# Fitting a minibinder to a helical face of a rubrerythrin-domain protein

The chemical problem at this site was to cover a stretch of hydrophobic and aromatic side chains while accommodating the glutamates and lysines around it. The target was a rubrerythrin diiron-binding domain-containing protein from unclassified Candidatus Omnitrophota, and the binder was a helical chain of 79 residues. All structures and binding outcomes here were computed, not measured.

Target sequence: MNIFDYAMQIEKEGEALYQSFAKDSPQKGLATIFTGLAEQEHKHYKTFKKMKYSEGTESIDTPFLDNVKSIFTEWKKEKHKFKFKISQADLYRKALDIEQKSIDLYMEKSKEVDSDKQRQIFKKIANEEKSHYEIMENIIEFITKPERWVEHAEFSKIGEEY

Starting binder: MDFDIEALEKEIEKAFKEGKGDPKKLEEVEKEIFSKLREYLKQFKSSGSMSDEERDEFKNLAFLYIFAAFKLKLLRKNQ

Co-folded model of the target and the binder:
């Protein structure tokens, strides 16, 4: 499995993760966020697919890369195991771990590839995954500490009206 | 004061698509959502209570504000 097959697999699993979160969310606004994140992951999948076919097709190594599959396999096991004892916020924190690992991978690969085009695409997608990390942090903060989230979202002007 | 959450979601998406090269429309939608959140919080401080329906609407507006901010960030990065 070459780097683009690996990246495509990461993005497909991320899309499935956020689709699952959207399906399980009772809040329309929250489901909207997860649907949007899933769409962004699908866009990244298509981008890596185009890179794979435009950069070469005959030298694709098919050896299975074990790290990404094990990450999503462990997430699926933890989700099943956690349904009895884990808060929704803790489940979403697992998504932060996965996002951080993808950010680190894509930034590392951006330093390893020889093509400027590939380098800039890896950097761009890594920066977009950082935005996913930030939005997940916002969600977790709101559901666990809504009063603190209000303060950080610049609701400080509300006190001036009272 | 009720707002159609689906209509507002569609407004965010429309403003995102139309905001290619100029994010002003999406910025206006984000500001509108923030204004509604302020109205809800002001109402809660004055009445001291919130129905379950009002609480759900506040939560949905807060998530849509987060969603609009995310979309605006994507627009600005593509500029």
């Amino acid at each position: 499995m070459n780097i683009f097959d690996y990246a495509m697999q990461i993005e497909k699993e991320g899309e499935a993760l956020y689709q699952s979160f959207a399906k399980d969310s009772p809040q329309k606004g929250l489901a909207t966020i997860f649907t949007g994140l899933a769409e962004q992951e699908h866009k990244h999948y298509k981008t890596f697919k185009k890179m794979k076919y435009s950069e070469g097709t005959e030298s694709i190594d098919t050896p299975f890369l074990d790290n990404v599959k094990s990450i999503f396999t462990e997430w699926k096991k933890e989700k099943h195991k956690f349904k009895f004892k884990i808060s929704q916020a803790d489940l979403y924190r697992k998504a932060l771990d996965i996002e951080q690992k993808s950010i680190d991978l894509y930034m590392e690969k951006s330093k390893e590839v020889d093509s400027d085009k590939q380098r800039q695409i890896f950097k761009k997608i890594a920066n977009e995954e950082k935005s996913h990390y930030e939005i997940m942090e916002n969600i977790i903060e709101f559901i666990t500490k809504p009063e603190r989230w209000v303060e950080h979202a610049e609701f400080s002007k509300i006190g001036e009206e009272y | 004061m009720d707002f159609d959450i689906e209509a507002l979601e569609k407004e965010i998406e429309k403003a995102f698509k139309e905001g290619k090269g100029d994010p002003k429309k999406l910025e206006e939608v984000e500001k509108e959502i923030f204004s509604k959140l302020r109205e809800y919080l002001k109402q809660f401080k004055s009445s001291g209570s919130m129905s379950d329906e009002e609480r759900d609407e506040f939560k949905n507006l807060a998530f849509l504000y987060i969603f609009a901010a995310f979309k605006l960030k994507l627009l600005r990065k593509n500029q």

Each round edited the baseline, the best design up to that point. Target residues are labelled as such; all others belong to the binder.

## Helices 2 and 3 along the hydrophobic face

Round 1 combined K59→T, Y65→W and N78→Q, which weakened predicted affinity. K59 had rested against target Q27 and F142, and Y65 against target W149, while N78 had no steady partner. The variant could not be placed reliably, leaving the cause unclear, and was dropped.

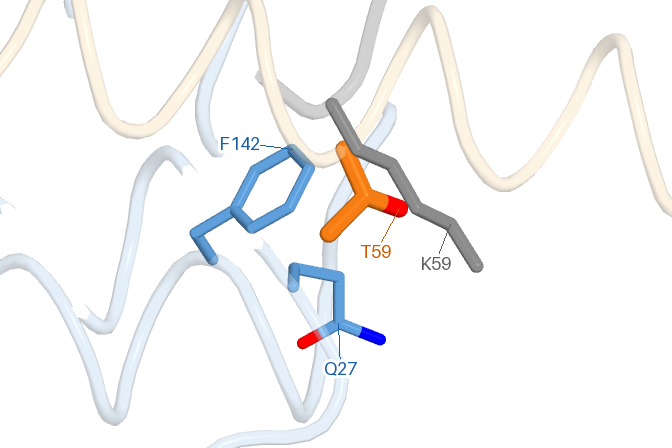
K59→T near target Q27 and F142, with the old side chain gray, the new one orange and target residues blue. In every panel, a dashed line is a polar contact in that particular model; only those that persist from model to model count as bonds in the text.

After F34→Y, A62→G and L72→I in round 2, predicted affinity was higher. Y34 hydrogen-bonded to the backbone of target V150 and E154, which phenylalanine's ring could not do. G62 only grazed target F142 and W149, where alanine had packed, and I72 stayed off the interface. K45 also gained a salt bridge to target E151. The three edits entered the baseline together.

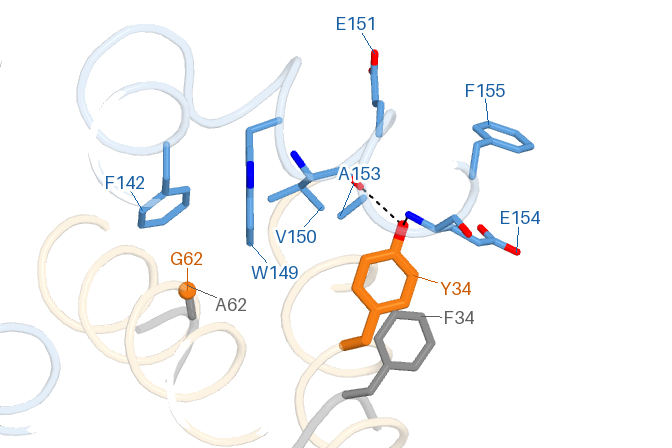
F34→Y and A62→G among target F142, W149, V150 and E154.

The predicted effect of Y34→K, L41→I and F63→Y in round 3 was much weaker binding. No dependable pose emerged, and the baseline stood. F63 had nestled among target L30, I33, F142 and I143, where a hydroxyl might be costly to bury, but the other edits also altered residues touching target V150.

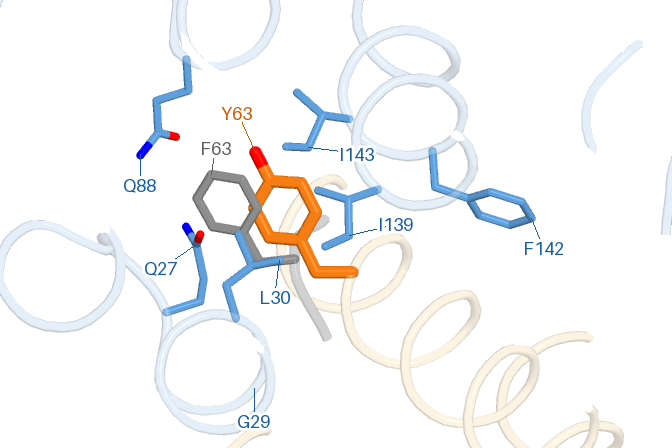
F63→Y beside target L30, F142 and I143.

Round 4 brought L37→F, K45→T and F70→L, with far poorer predicted binding. L37 had touched target V150, and F70 target L37, Q40 and I135. Threonine could not preserve the K45 salt bridge, but with no trustworthy pose, blame could not be assigned. None was kept.

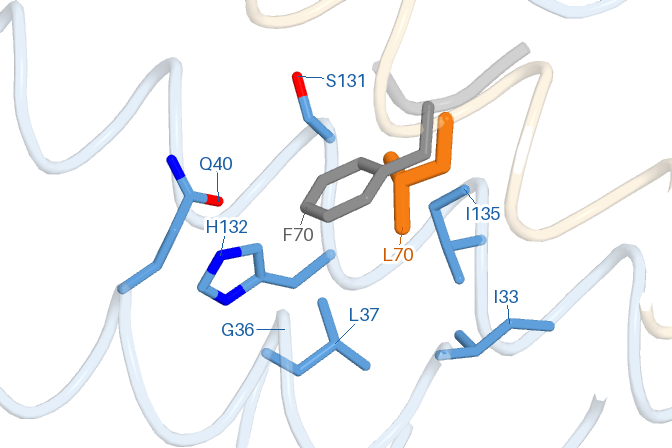
F70→L laid onto the earlier design's pose, near target L37, Q40 and I135.

In round 5, Y34→H, F63→L and F70→G sharply weakened predicted affinity. The set replaced the hydrogen-bonding tyrosine, shrank one packed ring and deleted another. Lost hydrophobic coverage was a plausible cause, though the placement was uncertain. The baseline held.

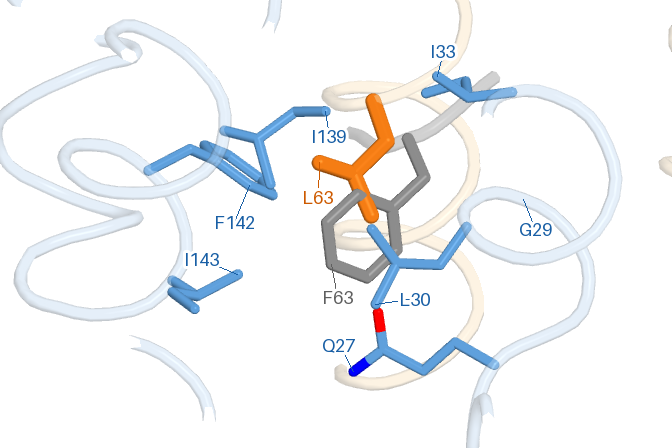
F63→L against target L30, I33 and F142.

## Target E151 and the neighboring aromatics

After K45→V alone in round 6, predicted affinity was lower. Valine had neither the charge nor the reach to pair with target E151, and the model no longer settled on a pose. This suggested that the salt bridge mattered, and lysine stayed.

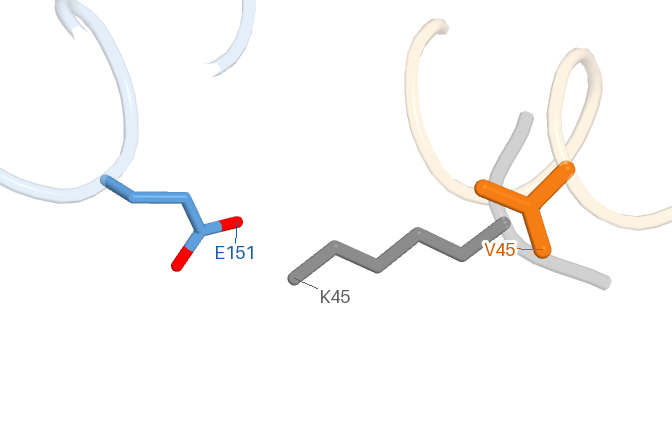
K45→V opposite target E151.

Round 7's G62→F was expected to make binding much weaker. Glycine had sat just off target F142 and W149, and the variant had no credible docking. Since alanine had also fitted there, the likely explanation was too little room for a ring. Glycine was retained.

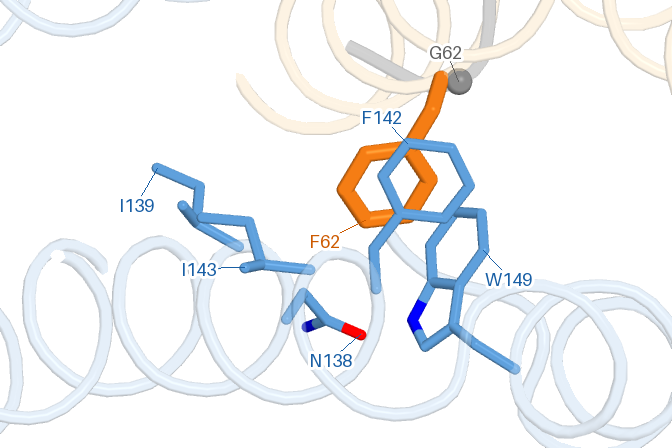
G62→F laid onto the earlier design's pose, beside target F142 and W149.

For round 8, F44→K, F63→V and I66→Y, the prediction was far poorer binding. F44 had no steady contact, but I66 had fitted among target I33, I135, N138, I139 and W149. Tyrosine may have crowded that spot while valine underfilled the space of F63. The pose was unresolved, and the set was discarded.

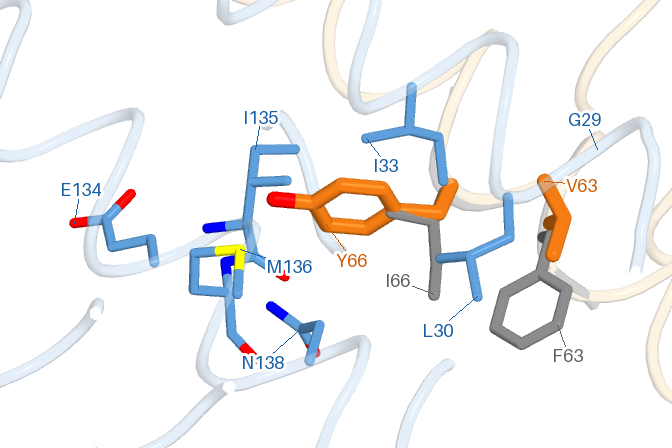
I66→Y and F63→V laid onto the earlier design's pose, near target L30, I33 and I135.

Round 9 introduced Y34→K, F58→W and A69→H, weakening predicted affinity. Besides losing the tyrosine, it enlarged F58, which had lain on target F142, P146 and V150, and A69, which had touched target I158. Crowding was possible, but no firm pose showed it. The baseline was unchanged.

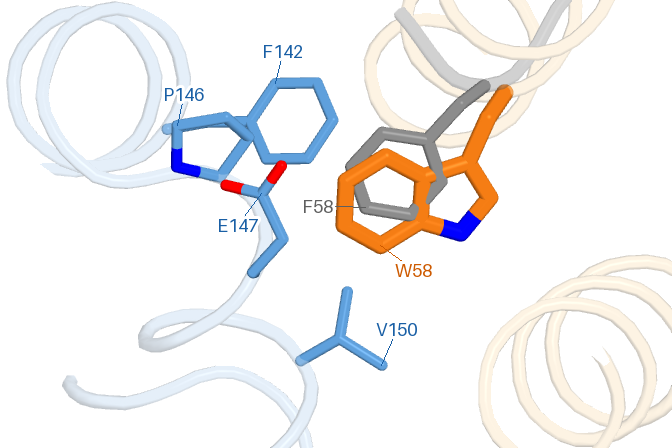
F58→W near target F142, P146 and V150.

After L41→K and Y65→W in round 10, predicted affinity was much lower. Leucine had packed against target E147 and V150, and tyrosine against target W149. Lysine may have covered the valine poorly, or tryptophan may have been too bulky; the uncertain structure could not say. Both were dropped.

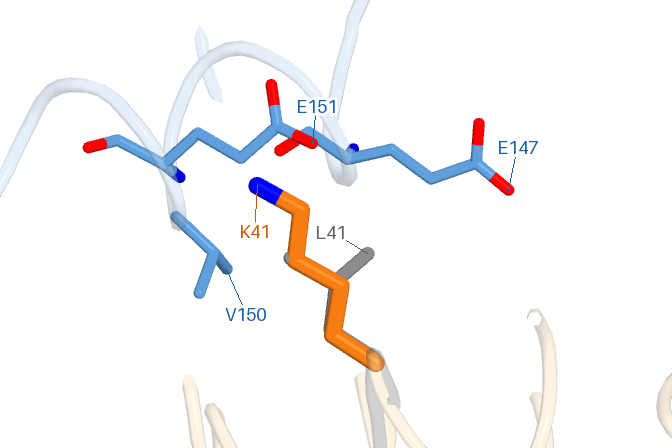
L41→K laid onto the earlier design's pose, near target E147, V150 and E151.

## The end of helix 3 and the length of helix 2

The predicted effect of F67→Y and K77→N in round 11 was stronger binding. Y67 kept the ring's packing on target T32 and I33. N77 gave up hydrogen bonds to target N127 and S131, while N78 gained one to target K124 and F70 reached target H132. These shifts did not clearly explain the gain. Both edits joined the baseline.

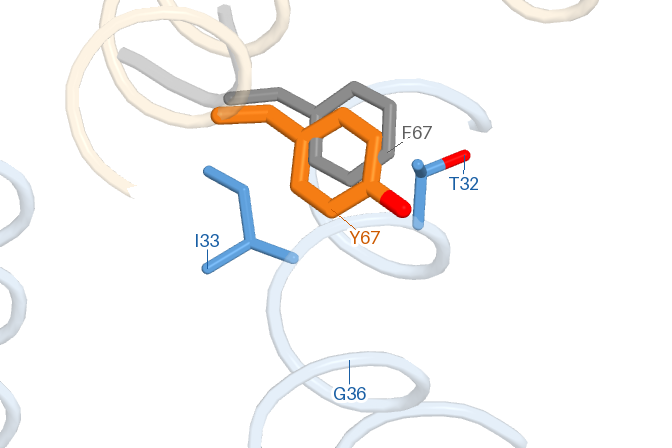
F67→Y beside target T32, I33 and G36.

Round 12 made the charge reversal E30→K, and predicted binding improved. A salt bridge with target K157 gave way to a hydrogen bond with the backbone of target I158. Lysine may have better suited a segment that also carried the acidic target E160. It was carried forward.

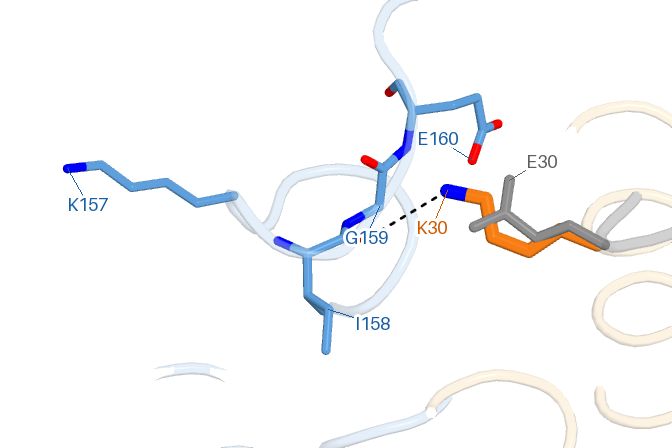
E30→K near target K157, I158, G159 and E160.

In round 13, L37→K and L41→N greatly weakened predicted affinity. Both leucines had covered target V150, so polar replacements probably left it without a nonpolar partner. No reliable complex was obtained, and the leucines stayed.

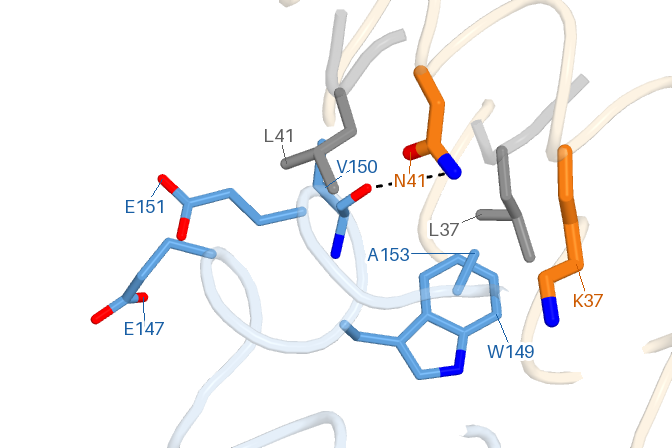
L41→N and L37→K around target E147, V150 and E151.

After S51→T, F70→M and L74→Q in round 14, predicted affinity was higher. M70 kept target G36, L37 and I135 but lost target Q40, which Q74 touched as leucine had. T51, in a loop, made no steady contact. Flexible methionine and polar glutamine may have suited this edge, though neither was tested alone. All three entered the baseline.

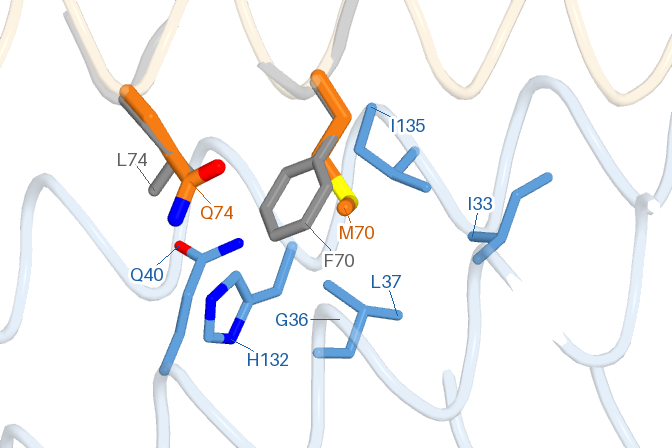
F70→M and L74→Q near target G36, L37, Q40 and I135.

## The cluster around target L30 and the acidic rim

Round 15, K45→H, F58→L and F63→V, was expected to make binding much weaker. It removed the lysine paired with target E151 and both rings lying on target F142. Any of these losses could have counted, and the binder's position was left undetermined. The baseline held.

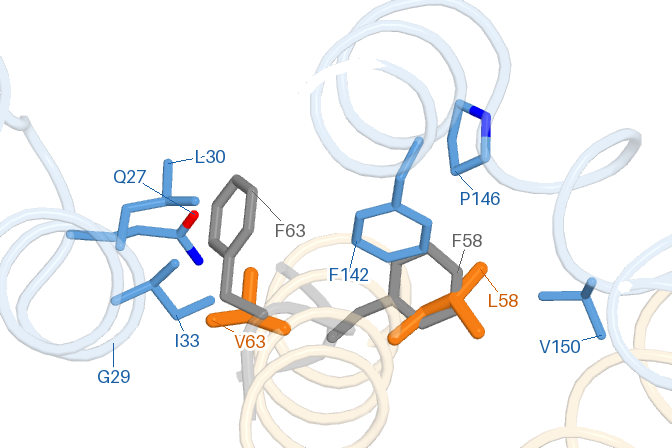
F63→V and F58→L near target L30, F142 and V150.

With R38→K in round 16, predicted binding was essentially unaffected. Arginine had only brushed target V150, and lysine brushed target V150 and E154 with the same charge. E9 lost its salt bridge to target K28 without evident cost. Arginine was kept.

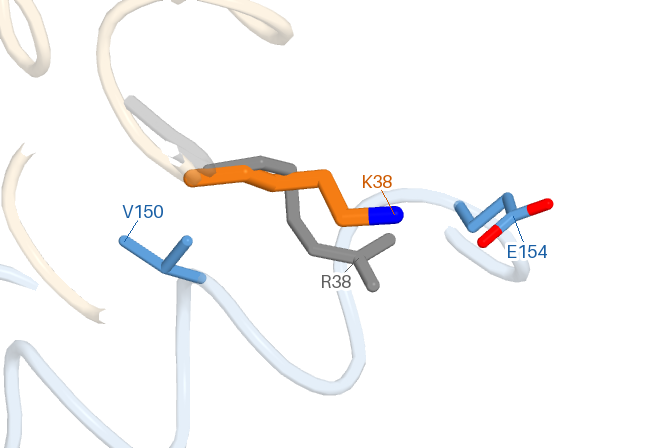
R38→K beside target V150 and E154.

Round 17 paired K45→E with F63→L and weakened predicted affinity. E45 put a negative charge near target E151, presumably turning attraction into repulsion. L63 kept most of the ring's partners but lost target I143, and F58 came away from target F142. Either edit could have contributed, and neither was adopted.

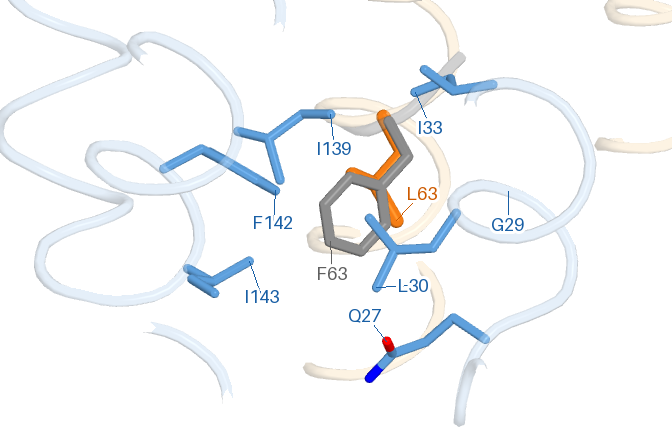
F63→L among target L30, I33, F142 and I143.

After E9→K, F63→V and L64→V in round 18, predicted affinity was much lower. K9 still hydrogen-bonded to target T32 but could not pair with target K28. V63 fell short of target I33, F142 and I143, and V64 lost a slight contact with target G29. An underfilled hydrophobic cluster was a plausible cause, though not an isolated one. The set was dropped.

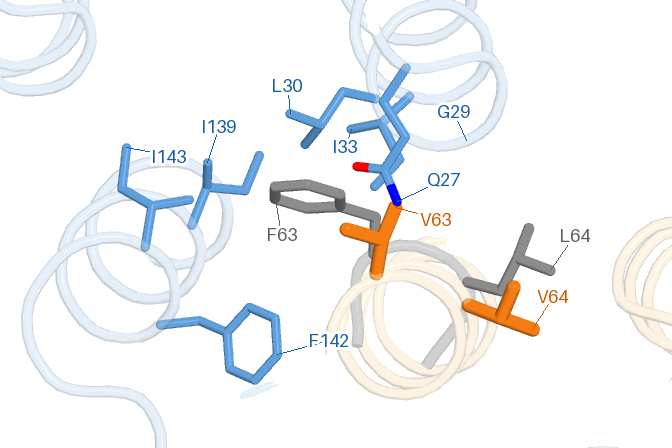
F63→V and L64→V near target G29, L30, I33 and F142.

## The interface as a whole

The best design came from round 14. It carried E30→K, F34→Y, S51→T, A62→G, F67→Y, F70→M, L72→I, L74→Q and K77→N. Its predicted binding was far better than the starting binder's, and its interface was modelled with confidence.

Final binder: MDFDIEALEKEIEKAFKEGKGDPKKLEEVKKEIYSKLREYLKQFKSSGSMTDEERDEFKNLGFLYIYAAMKIKQLRNNQ

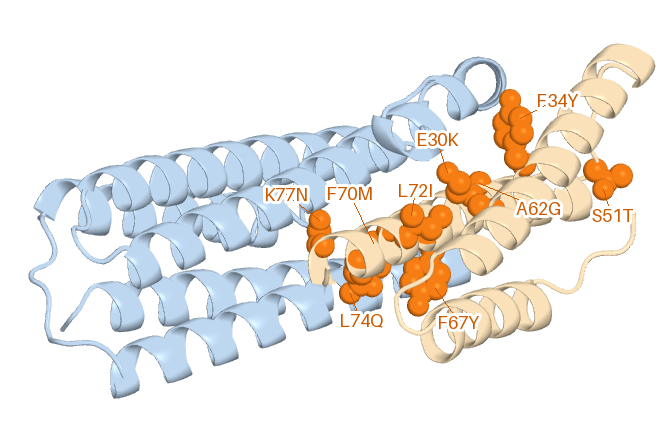
The final complex, with the target pale blue, the binder pale orange and side chains that differ from the start as orange spheres.

The predictions favored a hydrophobic center: F63 among target L30, I33, F142 and I143, I66 beside it, F58 on target F142, and Y65 on target W149. They also favored L37 and L41 over target V150, and a very small residue at 62. Methionine served at 70 and tyrosine at 67. Around the rim, they favored K45 facing target E151, with K30 and Y34 hydrogen-bonding to the target's backbone.

The clearest things to avoid were bulk at 62 and loss of the positive charge at 45, both tested singly. Every variant that replaced F63 or put a polar residue at 37 or 41 also had weaker predicted binding, though always alongside other edits.